Biochemist: The target is bacteriohemerythrin from Bacteroidales, one of a family of oxygen-binding iron proteins, and the binder is an 85-residue minibinder. What does the surface it has to cover look like? These are the sequences we start from.
Target: MKIVEWSPKYSVSIKSIDDDHIKLLNTINKLFDSISKGKANAVIYDILNELEQYSNFHFNREETFFRQTNYPESVEHIKEHEAFKQKIQEIKKEVSDNKSIAIPELLGFLSSWLKDHIANSDKAYEEHFKKHGVV
Starting binder: MTLKELFEEVYKEMKKYGLDENAEDFRENFNEAYERIKNGEVDSVYKEDLGGIAAFAAVLKLRGEDKKAMRILKEFKKFIEELSQ

Folding the sequences together gives this model.
């Protein structure tokens, strides 16, 4: 069973961005399943690589659209992106230092990211991008 | 509340949310960890076997149960700190 499924509340009506969000949902479900099975240590570095790729591709895509459309809230939005990148590096260090709570903490962080950033901060740019022809 | 009581609450809640297979996996891992704790073998327990409690708190956050999630994480953190002594 998946702990998160795609729903319209995550969509910003732009296929490339929605596809990025779907990849993140799959990563969250994979992480939860591995924790519940006691197998998280075997997959954690693959999960972290997926999240770094997400942050590289997805944030660059959004920030390019911000620049192209002069999105008014871009500075605040980019701060959230930088906080995500910083958190991932903190988790990587904690995992390499063998801190046992780091892996469940990552899942908690990703759950908040989905709720607070994707379903909220990303949703906020939907009308602006539509108005400026971003599809 | 005891660690076993916290586990039983989490187990019931996982099944209530339709996570029955995950709940059984967690129960197996918890039982192994709990026996090690009772035998004083705490060094090997913490990373893999109790993580399901914190993972389920993340599920509760996704479902809008933030108060319950924070209480569960608070109780869990207390036990982890006690085990680390």
């Amino acid at each position: 069973m998946k702990i998160v499924e795609w729903s319209p509340k995550y969509s910003v009506s732009i296929k490339s961005i929605d596809d990025d969000h779907i990849k993140l949902l799959n990563t969250i479900n994979k992480l939860f399943d591995s924790i519940s099975k006691g197998k998280a240590n075997a997959v954690i570095y693959d999960i972290l690589n997926e999240l770094e790729q997400y942050s590289n591709f997805h944030f660059n895509r959004e920030e390019t659209f911000f620049r192209q459309t002069n999105y008014p809230e871009s500075v605040e939005h980019i701060k959230e992106h930088e906080a995500f990148k910083q958190k991932i590096q903190e988790i990587k260090k904690e995992v390499s230092d063998n801190k046992s709570i780091a892996i469940p903490e990552l899942l908690g962080f990703l759950s908040s990211w989905l709720k607070d950033h994707i379903a909220n901060s990303d949703k906020a740019y939907e009308e602006h991008f539509k108005k400026h022809g971003v599809v | 509340m005891t660690l076993k009581e916290l586990f039983e609450e989490v187990y019931k809640e996982m099944k209530k949310y339709g996570l029955d297979e995950n709940a059984e996996d967690f129960r197996e891992n918890f039982n192994e960890a709990y026996e090690r704790i009772k035998n004083g073998e705490v060094d090997s327990v913490y990373k893999e076997d109790l993580g399901g409690i914190a993972a389920f708190a993340a599920v509760l956050k996704l479902r809008g149960e933030d108060k319950k999630a924070m209480r569960i994480l608070k109780e869990f953190k207390k036990f982890i700190e006690e085990l680390s002594q």

Structural biologist: It is a mostly helical patch bordered by the loop at the target's N-terminus. The greasy part comes from F32, I35, I101, I103, P104, L107 and L114, with I3 and V4 from the loop. Around it sit polar and charged groups: S36, S100, S111 and S112, plus D33, K37, E105 and K115. So a binder meets oily ground with a polar rim. Everything we discuss, structures and effects alike, is computed by modelling the complex and judging its interface; none of it is measured. For the starting binder, the baseline for now, the model gives no pose we can trust.

Biochemist: The first design has two mutations, A to E at position 55 and G to E at position 64. Do they leave the predicted binding affinity of the binder intact?

Structural biologist: No, predicted affinity drops. Position 55 is in the binder's third helix and position 64 in the loop after it. Neither the old pair nor the new one comes with a reliable pose, so there are no contacts to explain the drop. What we can say is that the pair adds two negative charges. The baseline stays as it was.

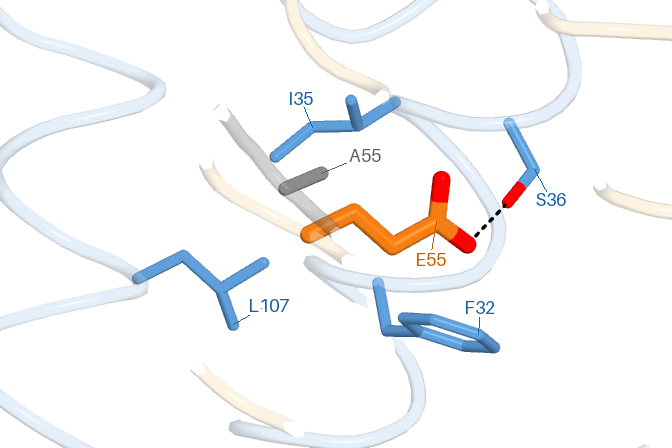
Close-up of A to E at binder position 55, old side chain in gray and new one in orange, with target residues F32, I35, S36 and L107 in blue. In every panel, a dashed line is a polar contact in that particular model; the text counts only contacts that most of the models share.

Biochemist: Say whether N to Q at position 29, in the binder's second helix, hurts or helps predicted binding to the target.

Structural biologist: Neither. Predicted binding is about the same. Q carries the same amide as N on a side chain one carbon longer, so the chemistry hardly changes. The pose is still unreliable, which leaves the contacts open. The mutation is not carried forward.

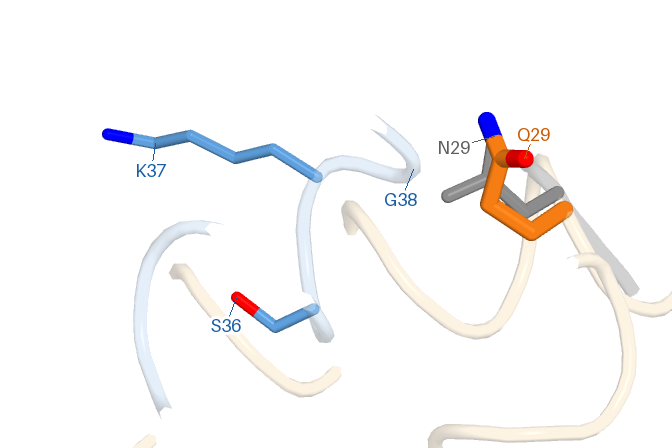
Close-up of N to Q at binder position 29, with target residues S36, K37 and G38.

Biochemist: Next, G to I at position 52 together with F to S at position 56, both in the third helix. Is it true that this pair would leave predicted binding unaffected?

Structural biologist: No, predicted binding would drop. One mutation puts a bulky greasy side chain where there was none, and the other swaps a large aromatic for a small polar group. They come together and without a dependable pose, so the drop can't be assigned to either. The baseline is unchanged.

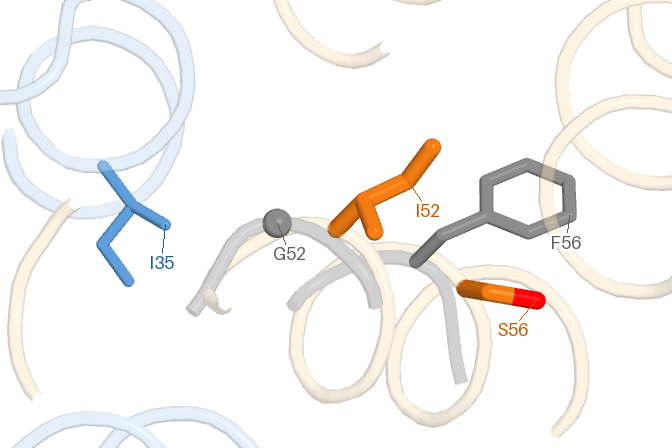
Close-up of G to I at position 52 and F to S at position 56 of the binder, with target residue I35.

Biochemist: Does L to K at position 19, in the loop between the first two helices, leave the predicted affinity intact?

Structural biologist: No, it drops. A greasy side chain becomes a long, positively charged one. The model places neither version confidently, so a lost oily contact is possible but not shown. L19 stays in the baseline.

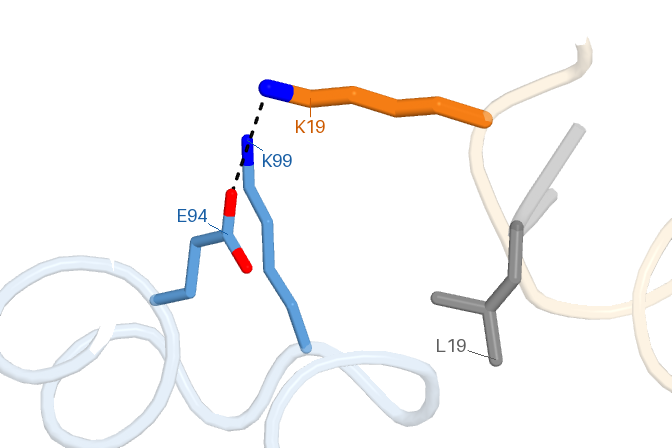
Close-up of L to K at binder position 19, the old binder laid onto the new pose, with target residues E94 and K99.

Biochemist: Now A to G at position 58 in the third helix, with F to Y at position 76 in the fourth. Do they hurt or help predicted binding?

Structural biologist: They help. The model now offers a pose with readable contacts: the backbone of G58 hydrogen-bonds to target S111, and the ring of Y76 rests against target P104. An aromatic ring against a proline is a sound pairing, but the two mutations arrive together, so neither gets the credit alone. Both are kept, and this design is the new baseline.

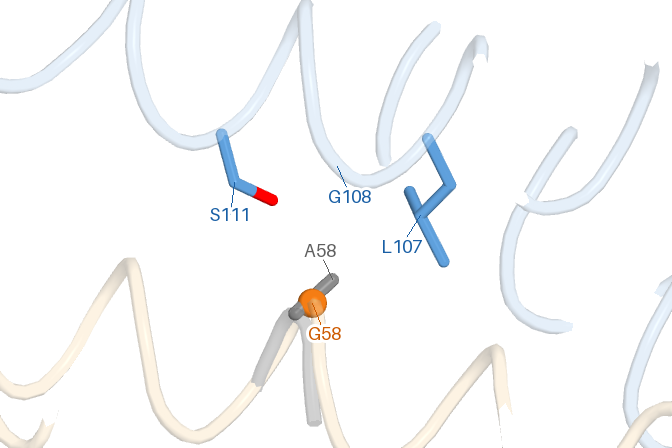
Close-up of A to G at binder position 58, with target residues L107, G108 and S111.

Biochemist: On that baseline, A to G at position 54, also in the third helix. Would predicted binding be unaffected?

Structural biologist: No, it would rise. The contacts don't explain why. A54 sits against target P104, and G54, with no side chain, keeps only a trace of that contact. Binder N22 also loses its packing on target M1. The gain is therefore a prediction without a visible cause. G54 goes into the baseline.

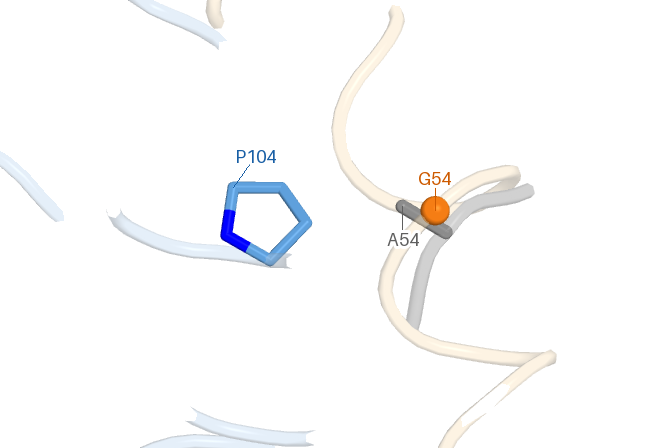
Close-up of A to G at binder position 54, with target residue P104.

Biochemist: What about A to K at position 55? Does predicted affinity stay intact?

Structural biologist: No, it drops a long way. In the baseline, A55 nestles against target F32 and I35. With K55 the trusted pose is gone altogether. The likely reason is that a long, charged side chain suits neither the space nor the greasy company of that spot. A55 stays.

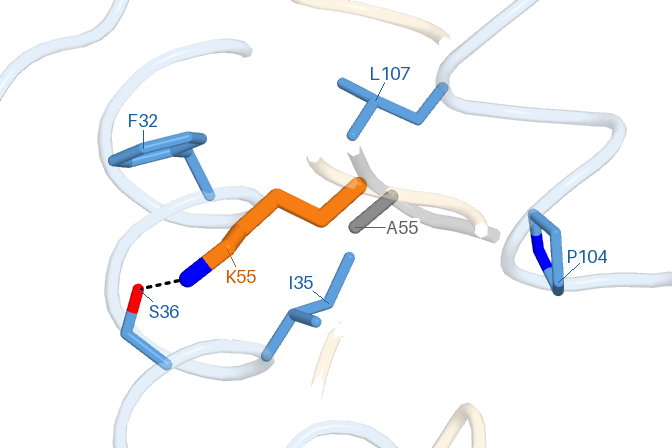
Close-up of A to K at binder position 55, with target residues F32, I35, S36, P104 and L107.

Biochemist: Then D to N at position 25 in the second helix, with I to T at position 80 in the fourth. Hurt or help?

Structural biologist: They hurt, and the predicted loss is large. D25 lies against target K37, while N25 has lost the negative charge and only grazes S36. I80 packs on target I101, while the smaller, more polar T80 makes just a faint contact with S100. Binder L19 also loses I3 and F32, and N22 loses its hydrogen bond to D33. F26 gains packing on I35 and S36, and the backbone of Y46 gains a hydrogen bond to S100, but these don't make up for it. Weaker charge pairing and weaker oily contact may both contribute; the design can't separate them. Neither is kept.

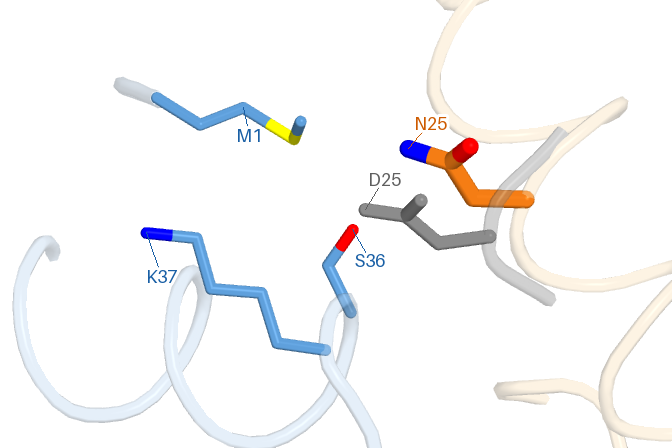
Close-up of D to N at binder position 25, with target residues M1, S36 and K37.

Biochemist: Is it true that G to Q at position 51, in the third helix, would leave predicted binding unaffected?

Structural biologist: No, binding is predicted to rise strongly. G51 makes only slight contact with target I35 and P104. The side chain of Q51 hydrogen-bonds to the backbone of S100 and packs on P104. Elsewhere, F26 and target S36 gain a backbone-to-backbone hydrogen bond, while E48 gives up one to the backbone of N41. The gain probably reflects a side chain long enough to fill the space and polar enough to bond there. Q51 joins the baseline.

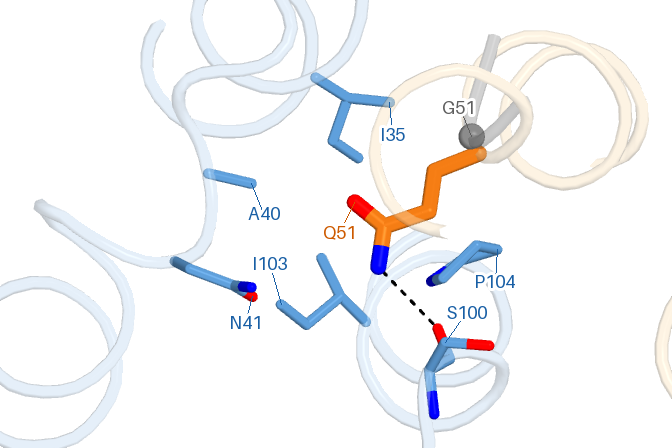
Close-up of G to Q at binder position 51, with target residues I35, A40, N41, S100, I103 and P104.

Biochemist: Do E to L at position 21 and F to Q at position 26, both in the second helix, leave predicted affinity intact?

Structural biologist: No, it falls far. In the baseline, E21 packs on target M1 and the backbone of F26 bonds with that of S36. With both changed, the model no longer settles on a dependable pose. One position loses a charge and the other an aromatic ring, and nothing here tells us which matters more. The baseline keeps E21 and F26.

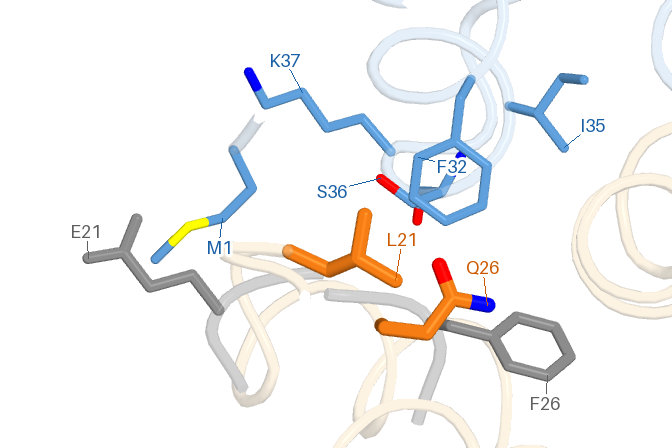
Close-up of E to L at position 21 and F to Q at position 26 of the binder, the variant laid onto the earlier design's pose, with target residues M1, F32, I35, S36 and K37.

Biochemist: Next, E to D at position 13 in the first helix and L to F at position 73 in the fourth. Do they hurt or help?

Structural biologist: They help, by prediction. Position 13 has no lasting contact with the target before or after. L73 has none either, but F73 packs on target P104 and E105. The side chain of K61 also gains hydrogen bonds to S112 and to the backbone of G108, while L62 loses L114 and K77 loses its salt bridge with E105. The larger aromatic side chain reaching the proline is a plausible reason, though the mutations weren't tried apart. Both are carried into the new baseline.

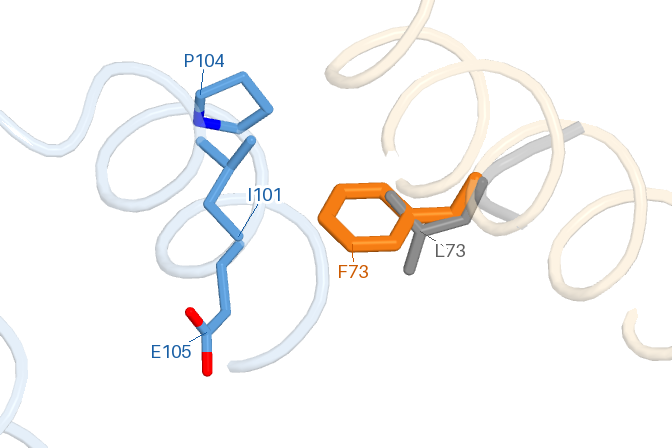
Close-up of L to F at binder position 73, with target residues I101, P104 and E105.

Biochemist: Would N to Y at position 22, in the second helix, leave predicted binding unaffected?

Structural biologist: Yes, essentially unaffected. N22 touches target M1, F32 and S36 and hydrogen-bonds to D33 and S36. Y22 keeps the bond to D33, swaps the one to S36 for one to the backbone of M1, and adds packing on I3 and D33. Nearby, though, the backbone bond between F26 and S36 is lost, and D25 shifts from K37 to S36. Gains and losses seem to balance. N22 stays in the baseline.

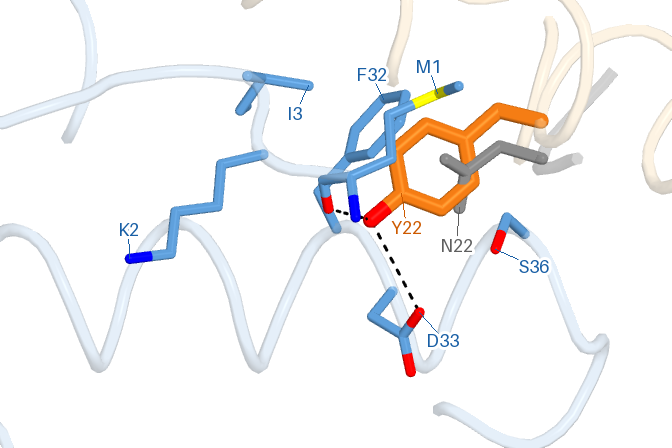
Close-up of N to Y at binder position 22, with target residues M1, K2, I3, F32, D33 and S36.

Biochemist: L to F at position 62 in the third helix: does predicted affinity hold?

Structural biologist: No, it drops. L62 packs on target I3 and S111; F62 keeps I3, leaves S111 and adds V4 and L114. That is more oily contact, not less, so the contacts don't account for the loss. The extra bulk may fit poorly, but that is only a guess. The baseline keeps L62.

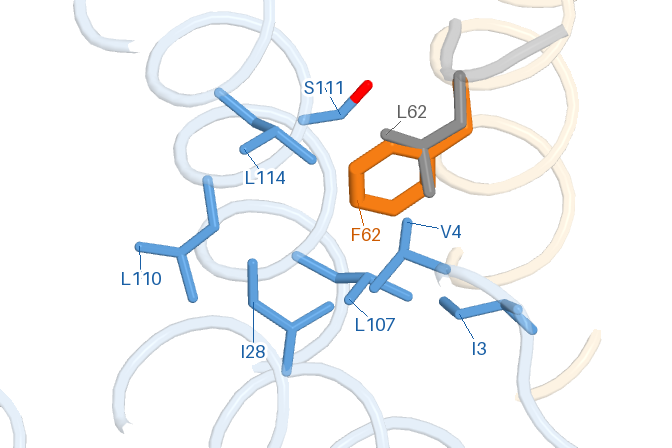
Close-up of L to F at binder position 62, with target residues I3, V4, I28, L107, L110, S111 and L114.

Biochemist: Does K to L at position 47, at the start of the third helix, hurt or help?

Structural biologist: Neither, by prediction. Both side chains pack on target S100, so the charge on K47 doesn't appear to be needed. E48 gains contact with G38, and M14 loses F32. The mutation is not adopted.

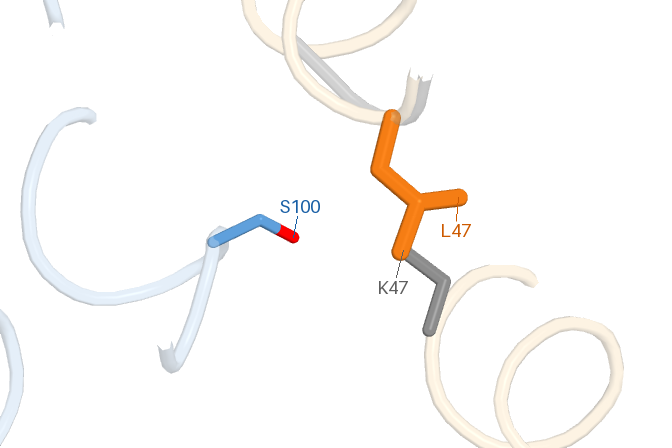
Close-up of K to L at binder position 47, with target residue S100.

Biochemist: And R to K at position 27, in the second helix? Is predicted binding unaffected?

Structural biologist: Yes, essentially. Neither side chain has a lasting contact with the target, and the positive charge is kept, so little should change. The baseline keeps R27.

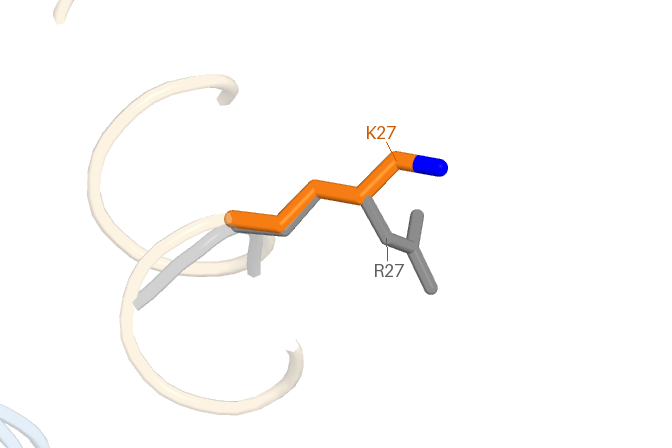
Close-up of R to K at binder position 27, with no target residue near enough to be drawn.

Biochemist: Take N to Y at position 22 again, now with G to S at position 52. Does predicted affinity stay intact?

Structural biologist: No, it drops. Y22 again bonds to the backbone of target M1 and packs on M1, F32 and S36, but this time without the hydrogen bond to D33. S52, like G52, makes only marginal contact, at I35 and now S36. M14 loses F32, and L19 loses both I3 and F32. Since Y22 alone is predicted to be neutral, suspicion falls on S52 or on the combination. Neither mutation is kept.

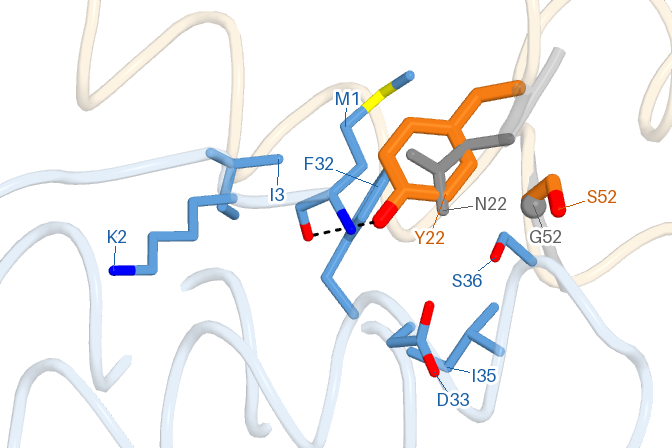
Close-up of N to Y at position 22 and G to S at position 52 of the binder, with target residues M1, K2, I3, F32, D33, I35 and S36.

Biochemist: M to E at position 70 with I to V at position 72, both in the fourth helix. Hurt or help?

Structural biologist: Neither; the prediction is about level. None of the four side chains has a steady contact with the target, which fits the small effect, even with a new negative charge at position 70. The baseline stays put.

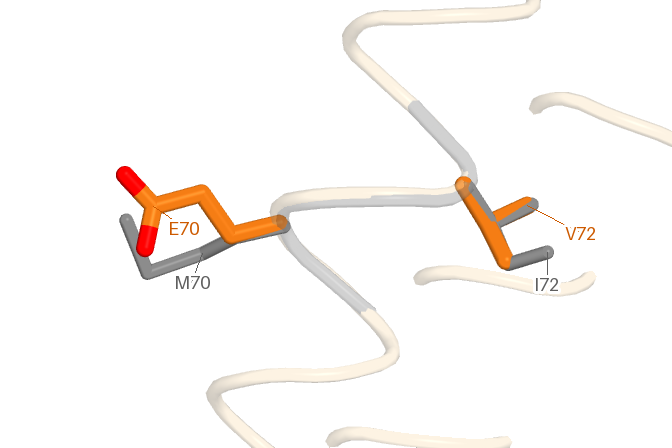
Close-up of M to E at position 70 and I to V at position 72 of the binder, with no target residue near enough to be drawn.

Biochemist: Would G to M at position 18, in the first loop, and Y to T at position 76 leave predicted binding unaffected?

Structural biologist: No, it would drop sharply. Y76 packs on target I101 and P104, and T76 holds on to neither. G18 only brushes M1, and M18 has no steady contact. L19 also loses I3 and F32, and N22 loses M1. Losing the aromatic ring is a likely part of the cause, but M18 can't be cleared. Both are dropped.

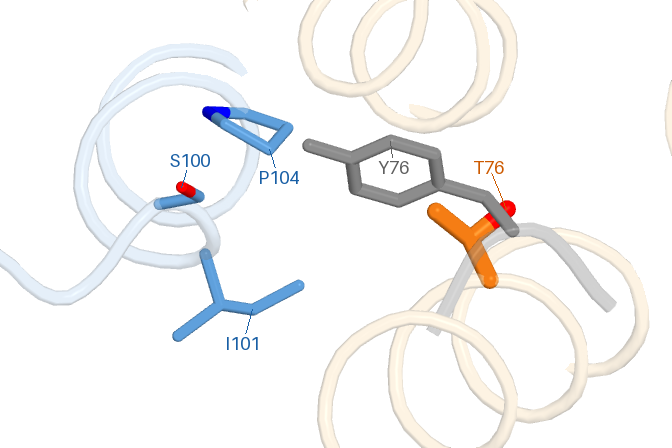
Close-up of Y to T at binder position 76, with target residues S100, I101 and P104.

Biochemist: F to L at position 26 with G to L at position 58: is predicted affinity intact?

Structural biologist: No, it drops heavily. The backbone of G58 hydrogen-bonds to target S111; L58 packs on G108 instead, and that bond is gone. K61 loses its contacts with G108 and its backbone bond to K115. At position 26, the backbone bond with S36 gives way to a faint touch. L58 may be too bulky for a close approach, but the two mutations can't be separated. The baseline keeps F26 and G58.

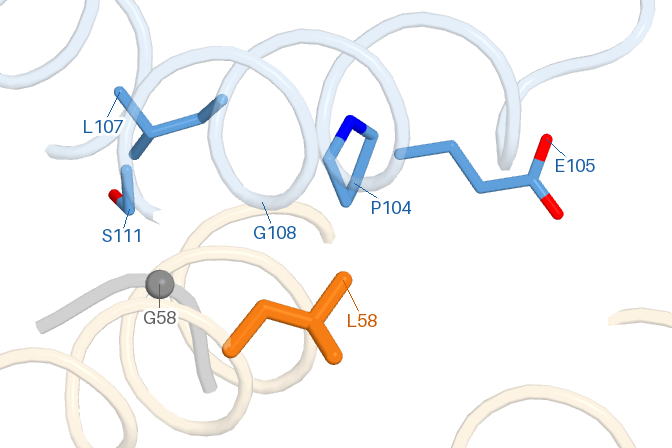
Close-up of G to L at binder position 58, with target residues P104, E105, L107, G108 and S111.

Biochemist: So which design comes out best overall?

Structural biologist: The current baseline, with G54, G58, Q51, Y76, D13 and F73. It is predicted to bind far better than the starting binder, and its modelled interface is now confident. Whether it binds in reality is unknown.
Best binder: MTLKELFEEVYKDMKKYGLDENAEDFRENFNEAYERIKNGEVDSVYKEDLQGIGAFAGVLKLRGEDKKAMRIFKEYKKFIEELSQ

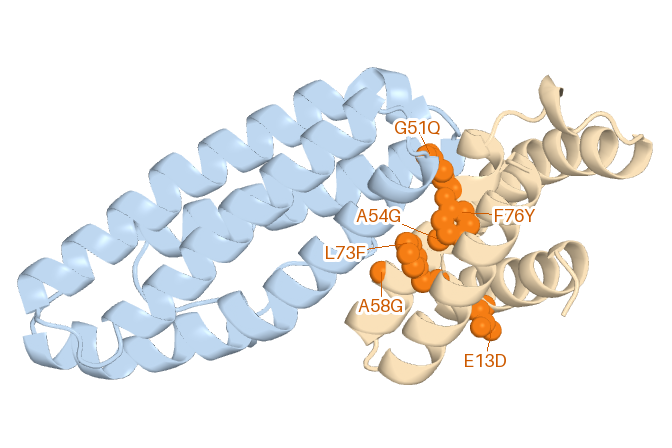
The whole final complex, target in pale blue and binder in pale orange, with the side chains that differ from the start as orange spheres.

Biochemist: What does this target want from a binder, then?

Structural biologist: The predictions favor a third helix that sits close. Position 55 should stay small and uncharged against F32 and I35: K there is heavily penalized, and E also fared worse, though alongside another mutation. Glycine at 58 lets the backbone bond to S111, and leucine there, in a pair, went badly. Glycine at 54 is favored for reasons the contacts don't show. Position 51 wants a longer polar side chain such as Q, to reach the backbone of S100 and cover P104. Position 62 prefers L to F, and G52 is best left alone, since both designs that changed it did worse.

On the fourth helix, aromatics at 73 and 76 suit P104, and I80 suits I101, though all of that evidence comes from paired mutations. On the second helix, E21, D25 and F26 look worth keeping, with the same caution, while position 22 accepts N or Y. In the first loop, L19 suits I3 and F32, and K does worse there. Positions 27, 70 and 72, away from the target, tolerate the changes tried, as does 47, which does touch it. Above all, avoid placing charge against the oily center, and avoid trading the aromatics facing P104 for small polar groups.